User: Which surface of the mobilization protein from Eubacteriales does this nanobody cover?

Target: MRSKTLGINVRVTPEEKEKLLKNADYCALSLSEYLRRLGLEMNVEATVREKDYRLFRQLKQLRAAIPQLEKDEIIRCIDAILKELR

Starting nanobody: QVQLQESGGGLVQAGGSLRLSCAASGNTDTINAMGWYRQAPGKEREFVAGISTRGRTNYADSVKGRFTISRDNAKNTVYLQMNSLKPEDTAVYYCAVSLIPGTTTPDGYLYWGQGTQVTVSS

Expert: It covers a largely helical surface where hydrophobic L62, L69, C77 and I81 accompany polar Q58 and Q61 and many charged residues. CDR3 lies across this patch, CDR1 reaches target K83 and E84, and CDR2 meets target D72 and E73. All structures and binding outcomes here are computed predictions, not measurements. Numbering is sequential along each chain, not an antibody scheme.

User: What happens in the nanobody with D to L at position 29 and L to F at position 110?

Expert: Predicted binding is weaker, so the start remains the working design. D29 in CDR1 forms a salt bridge with target K83, which leucine cannot make, while L110 in CDR3 rests against target R54, L55 and E84. The candidate has no reliable placement, leaving its new contacts unknown.

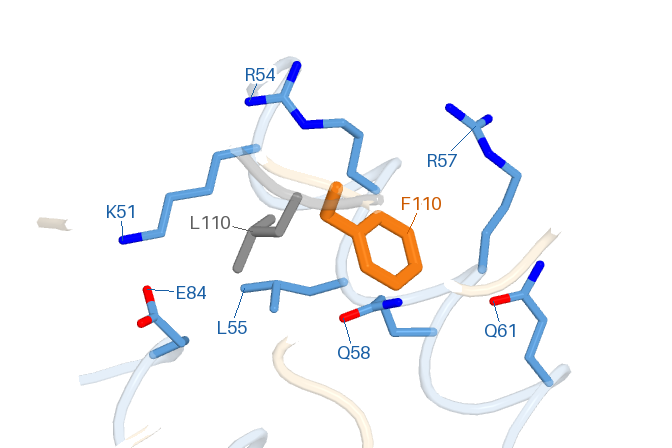
L to F at position 110, overlaid on the earlier pose near target R54 and L55, with the old side chain gray, the new orange and target residues blue. The close-ups each come from a single predicted structure, whose polar contacts are dashed; some don't hold up in repeat predictions, and the text doesn't count them.

User: And D to N at position 107 with Y to I at position 109?

Expert: The modelled interaction gets weaker, and both are dropped. Binder D107 lies against target R57, so losing its negative charge may matter; Y109 only grazes the target. No dependable structure confirms this.

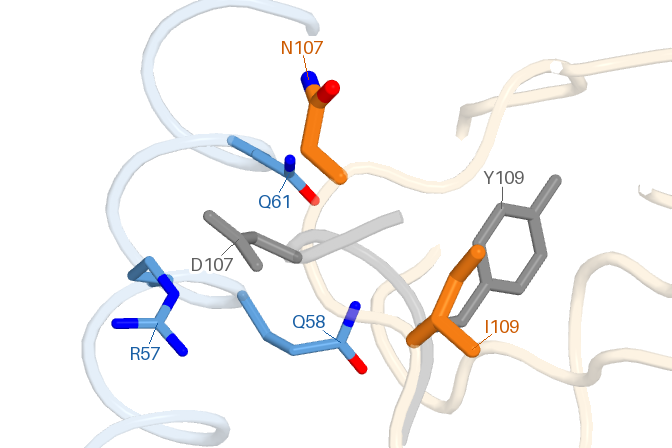
D to N at position 107 and Y to I at position 109, overlaid on the earlier pose beside target R57 and Q58.

User: What about T to I at position 30 and I to F at position 100?

Expert: This pair is discarded, with weaker predicted binding and an uncertain placement. Isoleucine lacks the hydroxyl that T30 can offer target E84, and phenylalanine may crowd the space I100 fills between target Q58, Q61, L62 and C77.

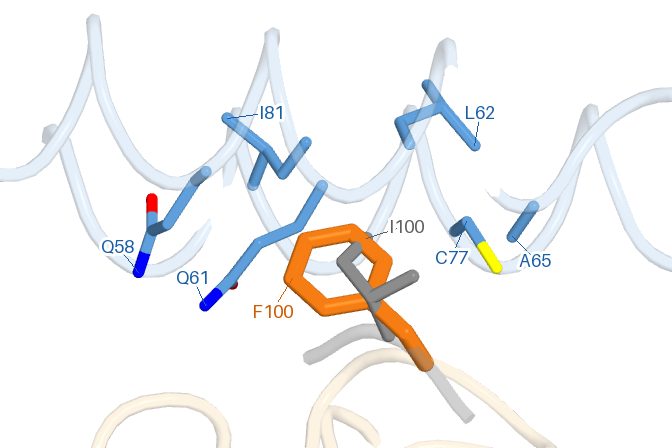
I to F at position 100, near target L62 and C77.

User: How do D to I at position 29 and P to A at position 101 fare?

Expert: Predicted binding is weaker, so neither stays. The edits remove the charge facing target K83 and the proline ring touching target L69. Either could matter, but the new arrangement is unresolved.

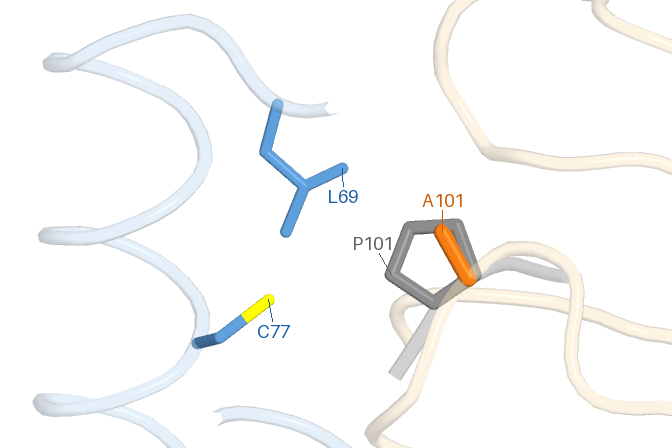
P to A at position 101, overlaid on the earlier pose near target L69 and C77.

User: What about I to V at position 100, G to A at position 108 and L to M at position 110?

Expert: The modelled interaction gets stronger, and this becomes the working design. The smaller V100 still touches target L62 and C77. A108 keeps the backbone hydrogen bond to target Q58 and adds packing against Q61. Flexible M110 retains target R54 and L55 while trading E84 for Q58. CDR3 may fit more comfortably, though no single edit can take the credit.

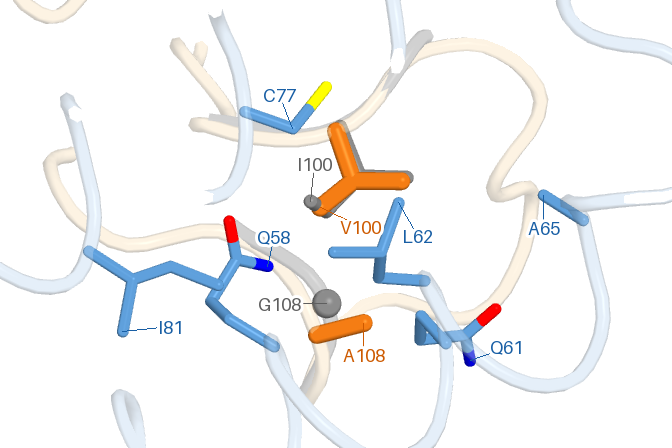
I to V at position 100 and G to A at position 108, near target Q58, Q61, L62 and C77.

User: And S to T at position 52 with Y to F at position 109?

Expert: Predicted binding is much weaker, and the pair is set aside. Binder S52 in CDR2 has no lasting target contact and Y109 hardly any, so the contacts do not explain why this candidate cannot be placed reliably.

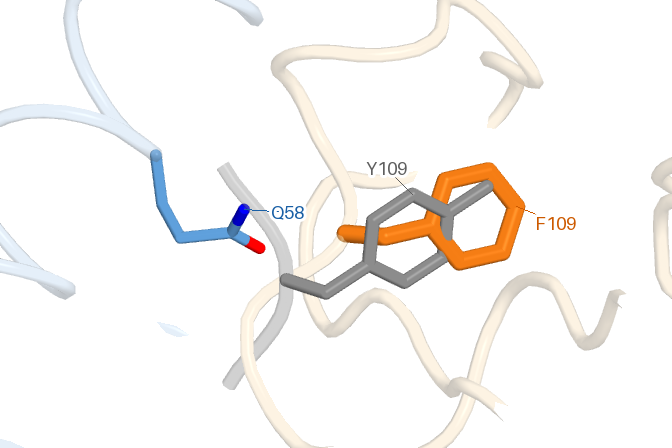
Y to F at position 109, overlaid on the earlier pose beside target Q58.

User: What follows from D to S at position 29, R to K at position 56 and D to Y at position 107?

Expert: The modelled interaction gets weaker, so none is kept. The old residues form salt bridges with target K83, E73 and R57, respectively. The nanobody now sits differently: S29 hydrogen-bonds to target Q68, K56 has no steady partner, and Y107 meets target A80, K83 and E84. The salt bridges may help set its orientation.

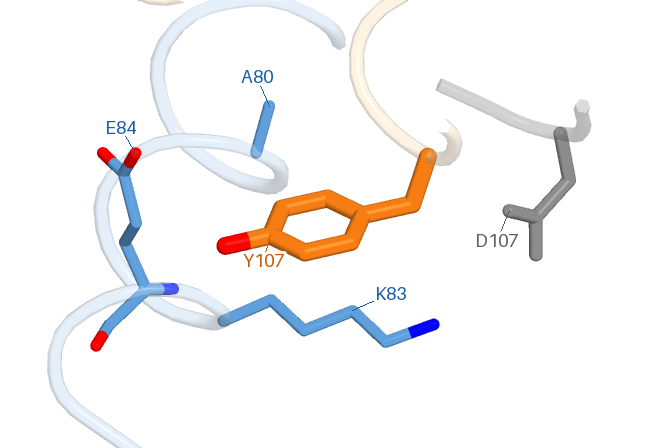
D to Y at position 107 near target A80, K83 and E84, with the old binder overlaid on the new pose.

User: And R to G at position 56 with D to T at position 107?

Expert: Weaker binding is predicted, leaving the working design unchanged. The salt bridges these positions make to target E73 and R57 disappear, and the binder shifts, putting T107 against target K83. This again suggests an orienting role.

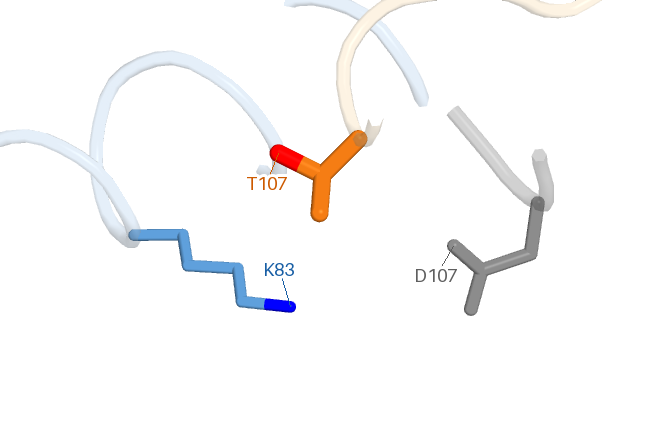
D to T at position 107 near target K83, with the old binder overlaid on the new pose.

User: What about R to H at position 54 and V to M at position 100?

Expert: Predicted binding is far weaker, and both are dropped. Histidine, shorter and mostly neutral, is unlikely to preserve binder R54's salt bridge to target D72. Methionine may be too long beside target L62 and C77, although the candidate's geometry is uncertain.

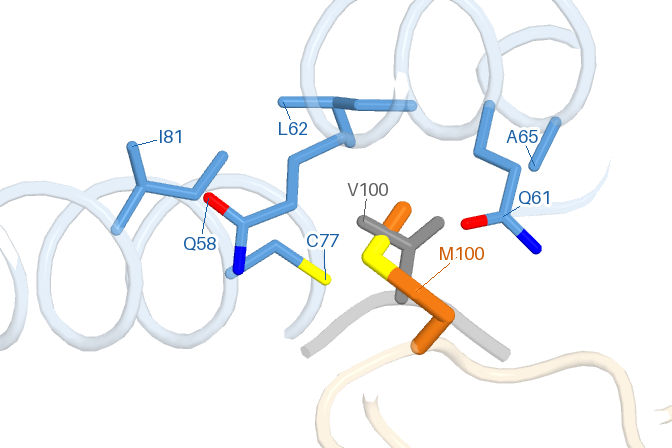
V to M at position 100, near target L62 and C77.

User: How about N to F at position 32 and A to G at position 108?

Expert: Predicted binding is stronger, and both enter the working design. Like asparagine, F32 touches target C77, but its ring plausibly suits that nonpolar neighbor better. The restored G108 makes backbone hydrogen bonds to target Q58 and Q61. Elsewhere, binder Q1 and N27 gain hydrogen bonds to target E84, while some contacts go, including binder R54's bridge to target D72.

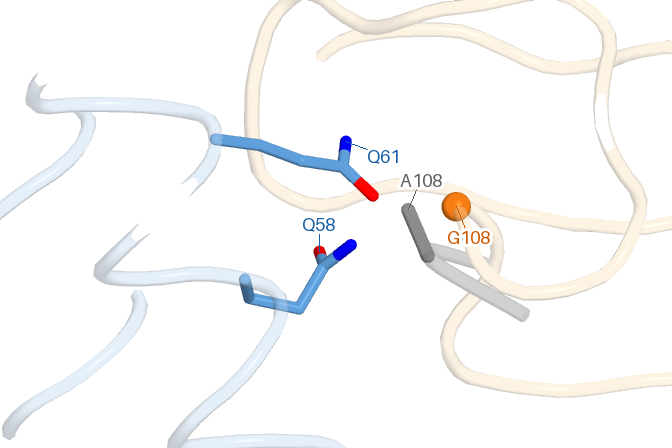
A to G at position 108, beside target Q58 and Q61.

User: And N to D at position 27 with F to D at position 32?

Expert: The modelled interaction gets much weaker, so neither stays. D27 loses the hydrogen bond to target E84 and only brushes K83. D32 exchanges packing against target C77 for a salt bridge with R76, and binder V100 loses contact with target Q58 and I81. Added charge pairing apparently cannot cover these losses.

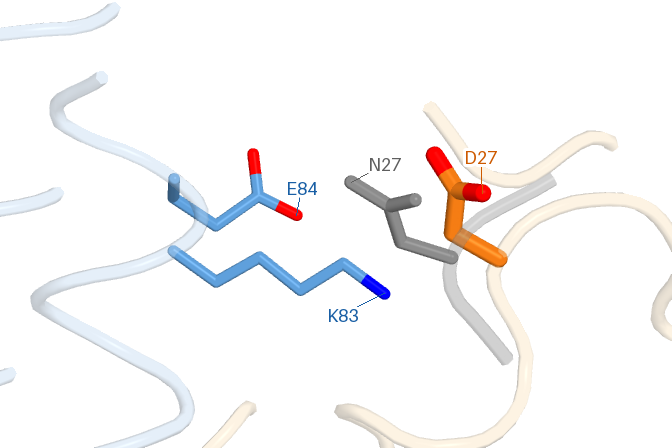
N to D at position 27, beside target K83 and E84.

User: What about S to T at position 52 and G to F at position 102?

Expert: Stronger binding is predicted, making this the working design. The old residues have little or no target contact and neither new one has a steady partner, so the effect may be indirect. Binder D29 and I31 gain backbone hydrogen bonds to target R76, and binder F32 reaches target L69. Threonine at 52, discarded earlier alongside F109, is evidently tolerated here.

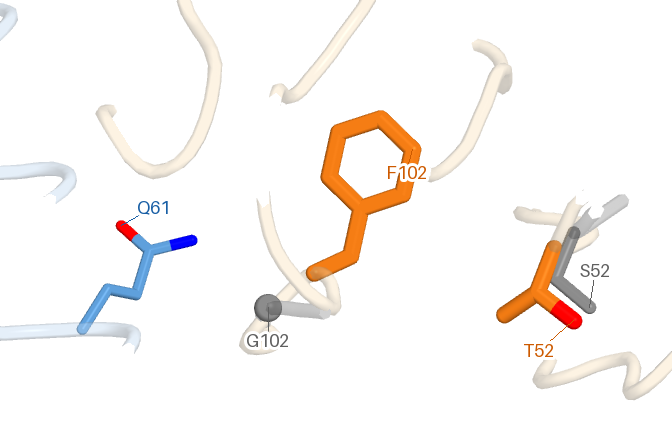
G to F at position 102 and S to T at position 52, with target Q61.

User: And F to L at position 32 with Y to F at position 111?

Expert: Predicted binding is far weaker, and the pair is discarded. Leucine may not match F32's reach across target L69, E73 and C77, while phenylalanine lacks Y111's hydroxyl for bonding to target E84. The new contacts cannot be established.

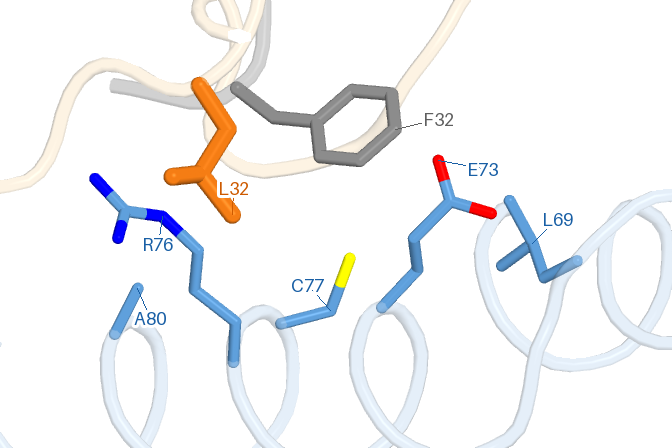
F to L at position 32, near target L69, E73 and C77.

User: What happens with S to N at position 98, P to V at position 101 and G to A at position 108?

Expert: The modelled interaction gets much weaker; none is retained, and no clear placement emerges. S98 hydrogen-bonds to target Q58, P101 rests on target A65 and L69, and the P101 and G108 backbones bond to target Q61. Alanine at 108 appears in an earlier working design, so suspicion falls more on the other two edits.

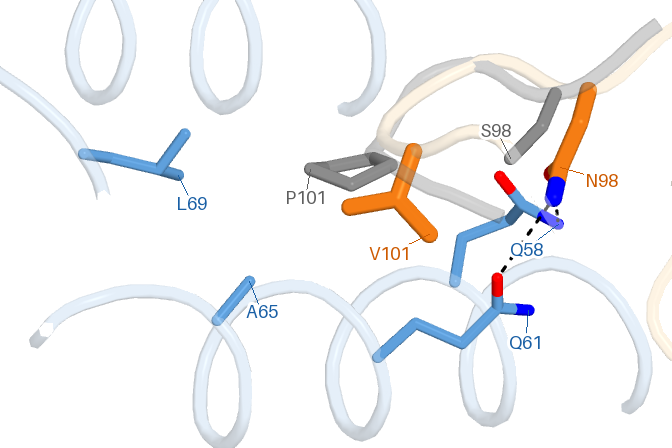
P to V at position 101 and S to N at position 98, near target Q58, Q61 and L69.

User: How about N to R at position 27 and S to E at position 98?

Expert: Much weaker predicted binding rules this candidate out. N27 only skims target K83 and E84, whereas glutamate may be too large to replace serine against target Q58. Without a trustworthy structure, that remains an inference.

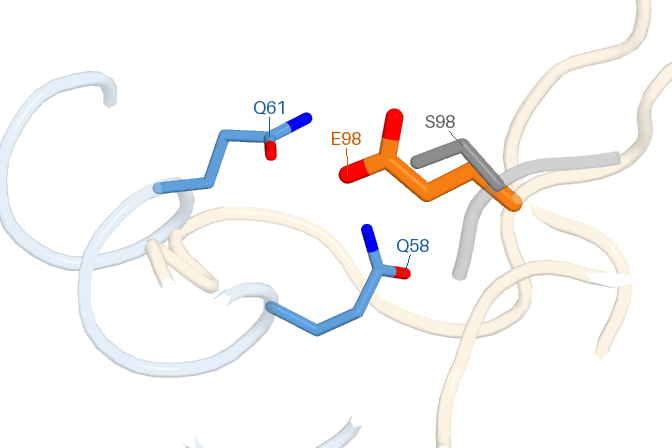
S to E at position 98, overlaid on the earlier pose beside target Q58 and Q61.

User: What about T to I at position 30 and V to F at position 100?

Expert: The modelled interaction gets far weaker, and neither is kept. T30 lies against target A80 and K83, and V100 nestles among target Q58, Q61, L62 and C77. Both replacements are bulkier, so crowding is plausible, though their positions are again unresolved.

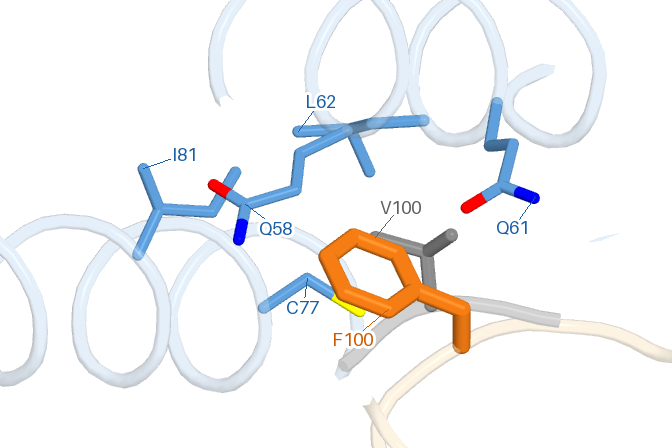
V to F at position 100, near target Q58, L62 and C77.

User: And R to K at position 54 with S to D at position 98?

Expert: Predicted binding is far weaker, so both go. Lysine keeps the charge but lacks the forked head arginine can use to bridge target D72 and E73. Aspartate cannot donate a hydrogen bond to target Q58 as serine can. Either might explain the unsettled placement.

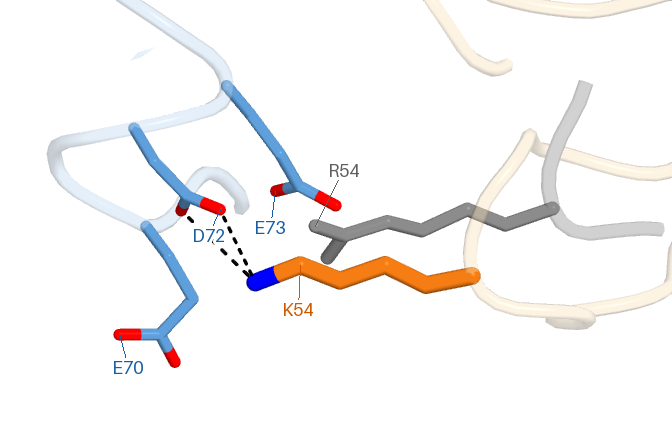
R to K at position 54, near target E70, D72 and E73.

User: How do R to G at position 54 and V to G at position 100 fare?

Expert: Much weaker binding is predicted, and the working design stands. Glycine leaves no side chain to pair with target D72 and E73 or to fill the space beside target L62 and C77. Both losses probably matter, but no dependable pose separates them.

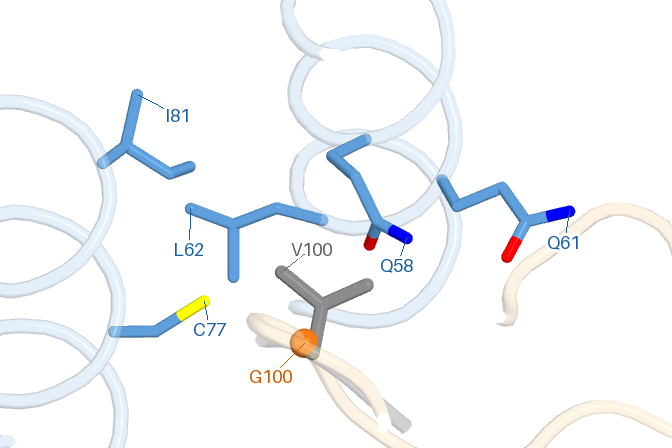
V to G at position 100, near target L62, C77 and I81.

User: And Y to H at position 109 with M to S at position 110?

Expert: The modelled interaction gets much weaker, so the pair is dropped. Y109 makes only glancing contact, but M110 stretches along target K51, R54, L55 and Q58. Serine is probably too short to cover that surface, although the new contacts are unknown.

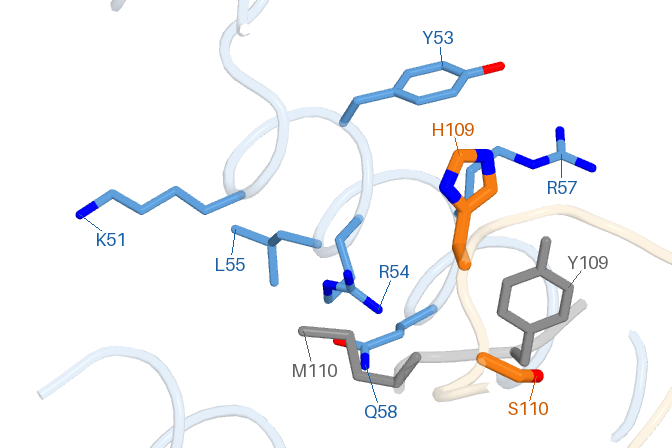
M to S at position 110 and Y to H at position 109, near target K51, R54, L55 and Q58.

User: Which design is best overall?

Expert: It is the working design carrying N to F at position 32, S to T at position 52, I to V at position 100, G to F at position 102 and L to M at position 110. Its predicted binding is far stronger than the start's, with moderate confidence in the modelled interface.

Final nanobody: QVQLQESGGGLVQAGGSLRLSCAASGNTDTIFAMGWYRQAPGKEREFVAGITTRGRTNYADSVKGRFTISRDNAKNTVYLQMNSLKPEDTAVYYCAVSLVPFTTTPDGYMYWGQGTQVTVSS

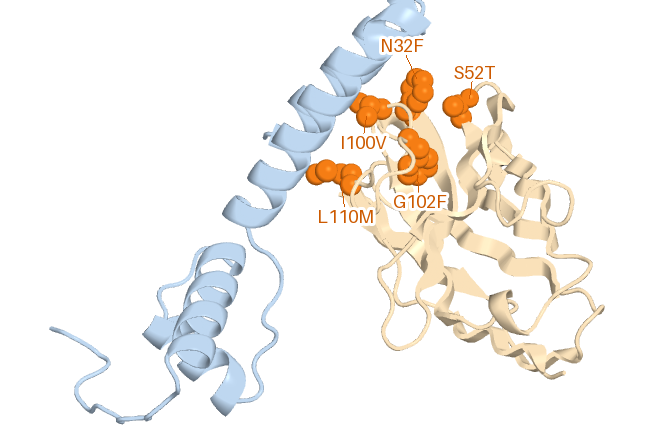
The whole final complex, with the target pale blue, the binder pale orange and side chains that differ from the start as orange spheres.

User: What does this target want from a binder?

Expert: The predictions favor a closely fitted nonpolar center: compact V100 against target L62 and C77, flanked by binder L99 and P101, with aromatic F32 over target L69 and C77 and long M110 along target R54 and L55. Around it, they favor hydroxyls at S98 and Y111 for target Q58 and E84, arginine at binder position 54 for target D72 and E73, and aspartates at 29 and 107 for target K83 and R57.

They disfavor phenylalanine, methionine or glycine at 100, larger or acidic residues at 98, giving up the ring at 32, and removing those charged partners. Because every candidate combines edits, each preference is an inference.